An exposed β-strand poses a double chemical problem for a binder. Its backbone offers hydrogen bonds only to a partner in the right register, while the surrounding side chains, some greasy and some charged, each need suitable company as water is displaced. The site considered here, made of strands and loops, belongs to the intraflagellar transport protein 122 homolog of Dreissena polymorpha.

The target sequence, which may be a single domain of the protein, is: MLLCFAVYKCAVSPTGDRLYIITSYLKNKLLTLARDGTLLATYTDPALRDPTGLHVTPAGQVLVCGYRSHTVLQVGWEGESKLANLATEEDGLWYPWSVCYSSTTSSIIVGQWEDNNILVFRVE

The starting design is a minibinder of 77 residues: DSRRIEIQIFENGRLRFAGDDKEIPIEDFVNVLIERFKDNPKVVKELKKIKKKVSNGKELSELDKAVIAASAALAAQ

Predicted complex (target, then binder):
Amino acid sequence: MLLCFAVYKCAVSPTGDRLYIITSYLKNKLLTLARDGTLLATYTDPALRDPTGLHVTPAGQVLVCGYRSHTVLQVGWEGESKLANLATEEDGLWYPWSVCYSSTTSSIIVGQWEDNNILVFRVE
Amino acid sequence: DSRRIEIQIFENGRLRFAGDDKEIPIEDFVNVLIERFKDNPKVVKELKKIKKKVSNGKELSELDKAVIAASAALAAQ
């Protein structure tokens, strides 16, 4: 018997009152939940395909990788609207897998699937 | 700094945390979460609904799995 699984990645807002979730089996969605499990928002975007990584910044904004869309998006704390396409294929992004924010360097660090390389984008 | 959790949730009623070799029953983990959140009745109520599904061999919905992941992330703070 082959075991099927889904990878669930979750990040918590700075205040702990919102939970952001992506999954390989959700197909292009970012979910926002309250602490009690209530679904607050479902975010979709043509620029978000096969999300594989997320990170919540100290300011409460959500960074999410679109693995097949070759994007890193910045989504507002409500989980409802895109604030920016922080990085795209034009910036050299190719199959981004993971993302995090470094407060030490004020940078977004992106891991790529095929290259095992790290791309760094400074955030103003 | 936000806490991040990555878990694999299997269709056979088990889960595994990233970096861990061992799968555990979802019901056992949900029981851990219920104890950790015993002072928050709203969270416990949702976890008990999930526990009942697992105990009866029912499939978990997309939202059920998201709640498990969210609760695990909250417990890790």

Every structure and every judgment about binding below comes from computational prediction, not from measurement. Each design carries a mutation in the binder and is compared with the reference, meaning the best design so far. At first that is the starting design, which cannot be placed on the target with confidence.

What does A70L do to binding? It is predicted to impair it. The mutation replaces a small alanine in the binder's third helix with a bulkier leucine. Neither version has a reliable position on the target, so contacts cannot explain the decline, and the starting design stays the reference.

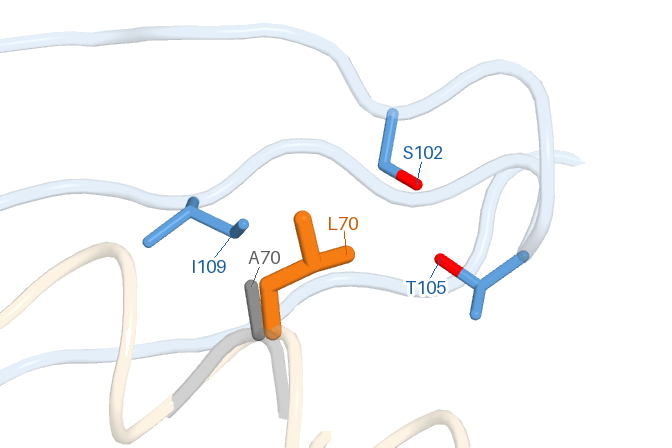
The A70L site, with the old binder laid onto the new pose, shows the old side chain in gray, the new one in orange and target residues S102, T105 and I109 in blue. The close-ups each come from a single predicted structure, whose polar contacts are dashed; the text goes by what most predictions agree on, which may be fewer bonds.

Is binding better after A66M, or not? It is predicted to be worse. Methionine puts a long, flexible, nonpolar side chain one turn earlier in the same helix. The placement of the binder is still uncertain, which leaves no trustworthy contact to blame, and the alanine is kept.

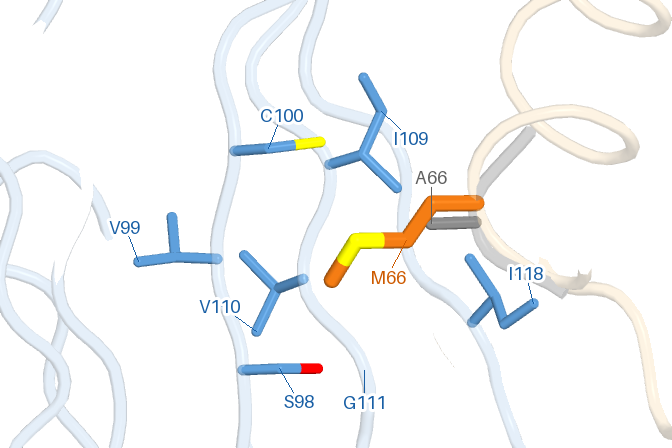
A66M is shown with the old binder laid onto the new pose, near target residues including S98, V99, C100 and I109.

Is binding lost with R4E? No, the prediction is a large gain. With glutamate in place of arginine in its first strand, the binder takes up a well-defined position, in which E4 lies against target A11 and forms a hydrogen bond with target H55. A carboxylate can accept a hydrogen bond from histidine, and the longer, positive arginine probably suits this spot poorly. Its own contacts are unknown, so removing arginine may matter as well as adding glutamate. This design becomes the reference.

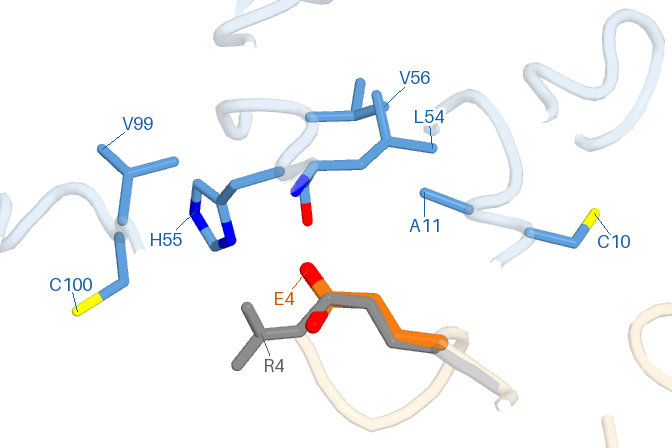
R4E is shown among target residues including C10, A11, L54, H55 and V56.

Should we expect A66Y to boost binding? No, expect a steep decline. In the reference, binder A66 rests against target I21, whereas the tyrosine version cannot be docked with confidence. The helix probably sits too close to the target to admit an aromatic ring. Methionine also does worse than alanine here, which is consistent with a size limit, and A66 stays.

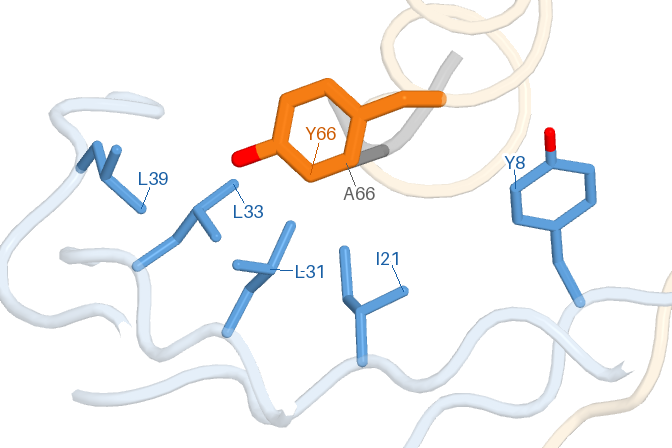
A66Y is shown with target Y8, I21, L31, L33 and L39.

Does E46R give the target a stronger partner than the reference? Yes, a much stronger one is predicted. Glutamate at this position in the binder's second helix only grazes target D36. Arginine donates a hydrogen bond to the backbone of that aspartate and lies against target G37. The likely benefit is that a long, positive hydrogen-bond donor suits this acidic loop better than another negative charge does. The reference now carries R4E+E46R.

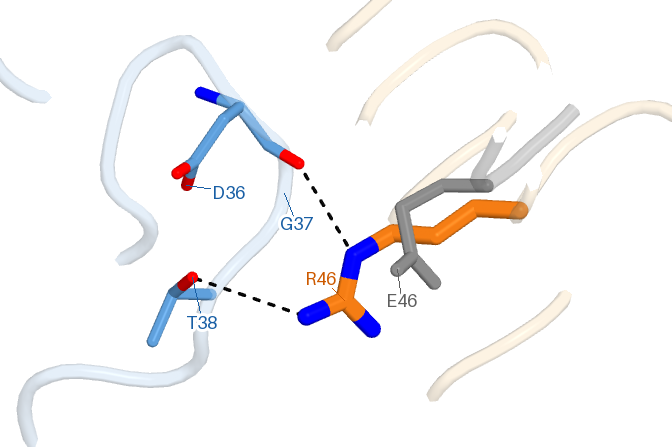
E46R is shown beside target loop residues D36, G37 and T38.

What does E6F do to binding? It severely impairs it in the prediction. Binder E6, in the first strand, lies across target V7 and K9, and with phenylalanine the binder no longer has a dependable placement. Glutamate can offer its methylene groups to the valine and its charge to the lysine. An aromatic ring supplies nonpolar surface but no negative charge, which may account for the loss. The glutamate is retained.

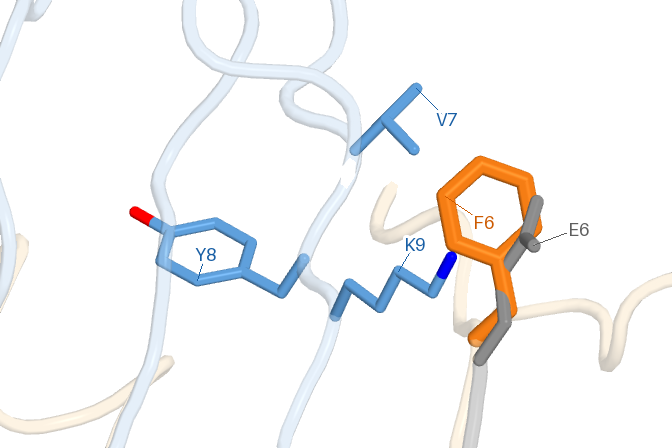
E6F is shown with target V7, Y8 and K9.

Is binding better after Q8E? No, predicted binding is about the same. Binder Q8, further along the first strand, leans on target F5, and glutamate does likewise. The two side chains are nearly the same shape, and the added charge seems to matter little here. The reference keeps Q8.

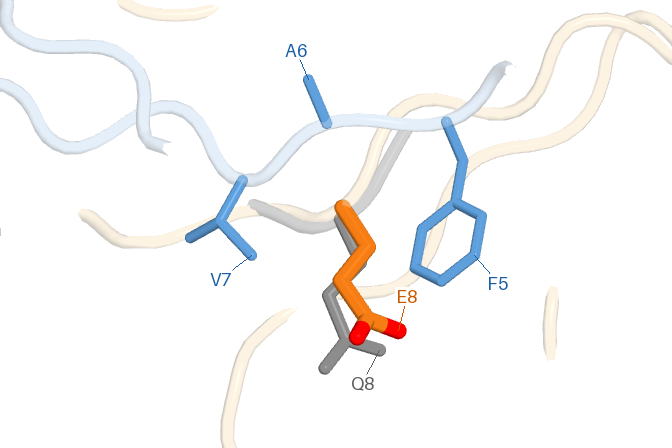
Q8E is shown with target F5, A6 and V7.

Is binding lost with Q8V? No, it is predicted to be preserved. Valine is shorter, nonpolar and generally comfortable in a strand, and it maintains the contact that glutamine makes with target F5. Those properties bring no clear advantage, so the mutation is not carried forward.

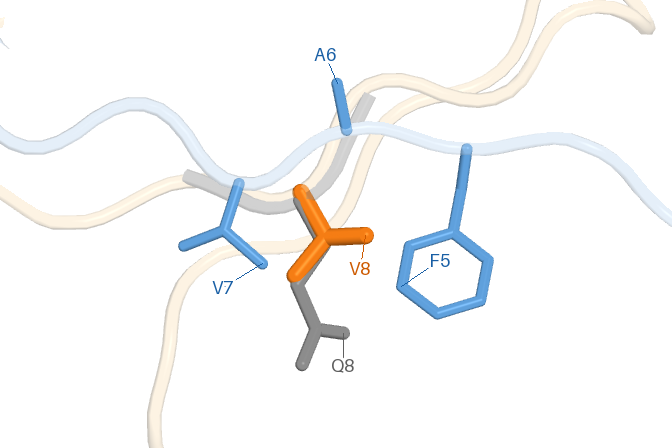
Q8V is shown beside target strand residues F5, A6 and V7.

Should we expect Q8L to boost binding? No, expect essentially no change. Leucine keeps the contact with target F5 and also reaches target V7, yet the design does no better, and glutamine stays. With neutral polar, acidic and aliphatic side chains all faring alike, binder position 8 appears permissive. An added contact need not improve a design.

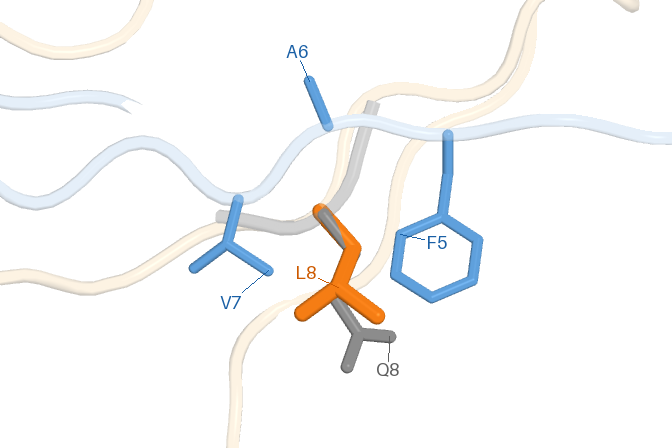
Q8L is shown next to F5, A6 and V7 of the target.

Does I7E give the target a stronger partner? No, a far weaker one is expected. Binder I7 pairs with target Y8 through a hydrogen bond between their backbones, while the glutamate version has no reliable docking position. Glutamate has the same backbone groups, so the cause is probably indirect. Replacing a β-branched, hydrophobic residue with a charged one may unsettle the strand or its packing within the binder. I7 is kept.

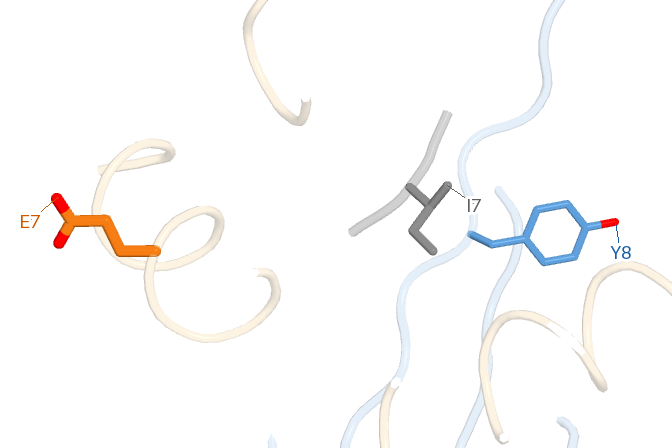
I7E is shown with target Y8, with the variant laid onto the earlier design's pose.

What does R3V do to binding? It weakens the computed binding. Binder R3, in the loop leading into the first strand, makes a main-chain hydrogen bond with target V12. Valine preserves that bond and adds packing against the same residue, so these contacts do not explain the decline. Arginine's reach or charge may contribute something less direct, and it remains in the reference.

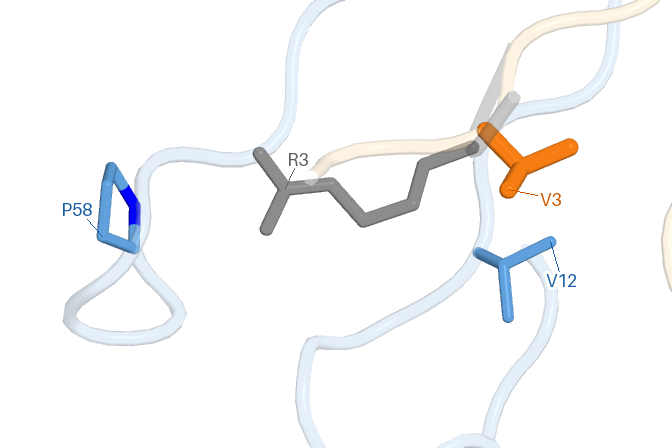
R3V is shown with target V12 and P58.

Is binding better after N12I, or not? It is far worse, according to the prediction. Binder N12 sits in a loop and has no consistent contact with the target, yet with isoleucine the whole placement becomes uncertain. Asparagine readily adopts turn conformations that are difficult for isoleucine, so one possibility is that it helps shape the loop following the first strand. The mutation is left out.

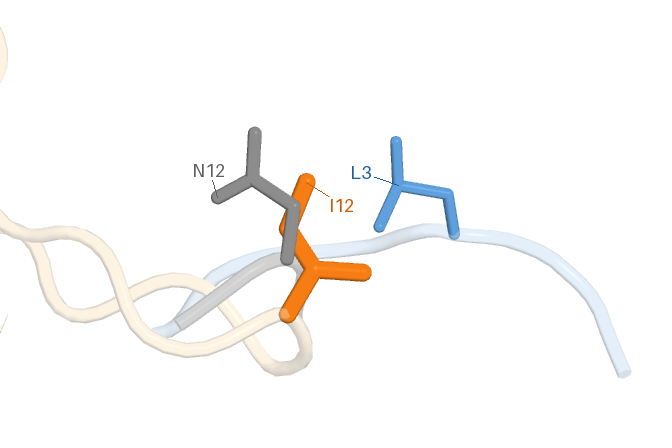
N12I is shown with target L3.

Is binding lost with Q77M? No, modelled binding holds at about the same level. The binder's terminal glutamine only brushes target V12, whereas methionine settles against it. Elsewhere, binder R3 gains hydrogen bonds to the backbone of target S13 and P14. These additions bring no clear benefit, perhaps because contacts made by mobile chain ends are worth little, and the reference is unchanged.

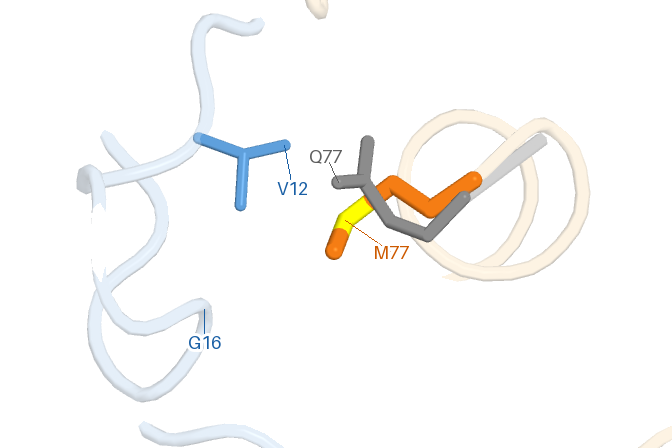
Q77M is shown with target V12 and G16.

Should we expect A70G to boost binding? No, expect a decline. The methyl group of binder A70 sits against target L19, while glycine makes only glancing contact with target C10 and L19. Glycine probably leaves a gap and may also loosen the third helix. Leucine fares worse than alanine too, although in the poorly placed starting design, so alanine is the best supported of these choices and is retained.

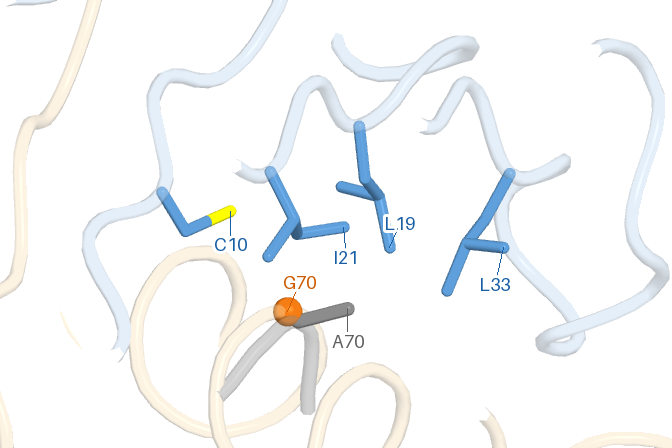
A70G is shown with target C10, L19, I21 and L33.

Does E62Y give the target a stronger partner than the reference? Yes, a stronger one is predicted. Binder E62, in the third helix, touches target K27, K29 and L31 and forms salt bridges with the lysines. Tyrosine gives up the lysines, keeps target L31 and lies against target Y25 and L26. Covering this nonpolar patch with a ring is plausibly worth more than salt bridges that must compete with water.

Contacts shift elsewhere as well. Binder R46 loses its hydrogen bond to the backbone of target D36, while binder R3 gains hydrogen bonds to the backbone of target S13 and P14 and rests against that proline. The same R3 hydrogen bonds appear with Q77M without benefit, so they are unlikely to explain the gain alone. E62Y joins the reference.

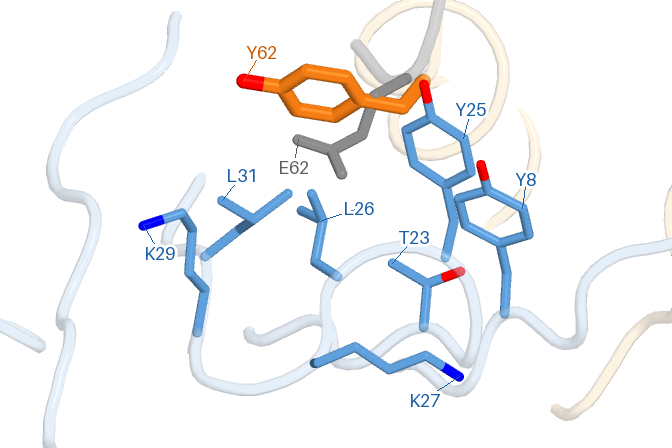
E62Y is shown among target residues including Y25, L26, K27, K29 and L31.

What does E11D do to binding? It leaves predicted binding about unchanged. Binder E11, just past the first strand, lies against target C4 and shares a backbone hydrogen bond with it. The shorter aspartate keeps only a faint contact with that cysteine. This end of the strand pairing apparently tolerates some loosening, but with nothing gained, E11 stays.

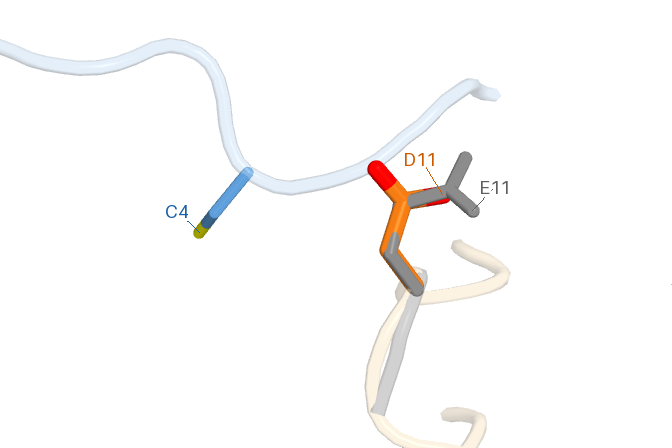
E11D is shown with target C4.

The best design overall is R4E+E46R+E62Y. It has a confidently modelled interface and is predicted to bind far better than the starting design.

Its sequence is: DSREIEIQIFENGRLRFAGDDKEIPIEDFVNVLIERFKDNPKVVKRLKKIKKKVSNGKELSYLDKAVIAASAALAAQ

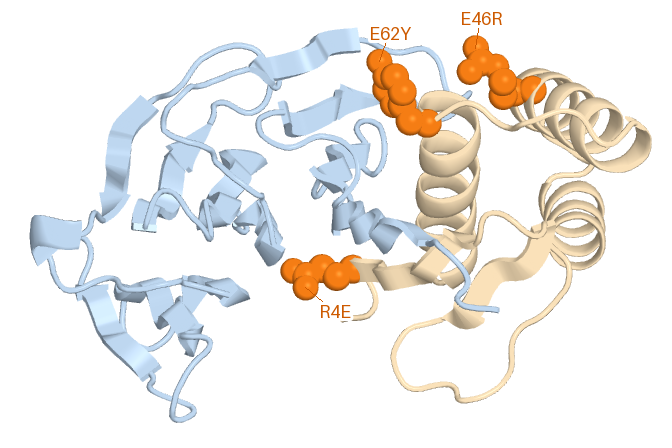
The whole final complex shows the target in pale blue and the binder in pale orange, with side chains that differ from the start as orange spheres.

For this target, the predictions favor a binder that lays a strand alongside the target's own. Binder R3, I5, I7, I9 and E11 pair through their backbones with target V12, C10, Y8, A6 and C4, respectively. Between them, glutamate is favored at binder position 4, where it hydrogen-bonds to target H55, and at position 6, where it forms a salt bridge with target K9 in the final model. Arginine is preferred to valine at binder position 3.

The helices cover the neighboring surface. The predictions favor a long, positive donor at binder position 46, which in the final model hydrogen-bonds to the backbone of target G37, and tyrosine at binder position 62, against target Y25, L26 and L31. Small alanines suit binder positions 66 and 70, facing target I21 and L19.

Binder positions 8, 11 and 77 accept the replacements tried with little predicted effect. The changes to avoid in the binder are added bulk at 66 or 70, glycine at 70, arginine at 4, phenylalanine at 6, a negative charge in place of I7, and isoleucine at 12, where asparagine appears to matter even without a steady contact with the target.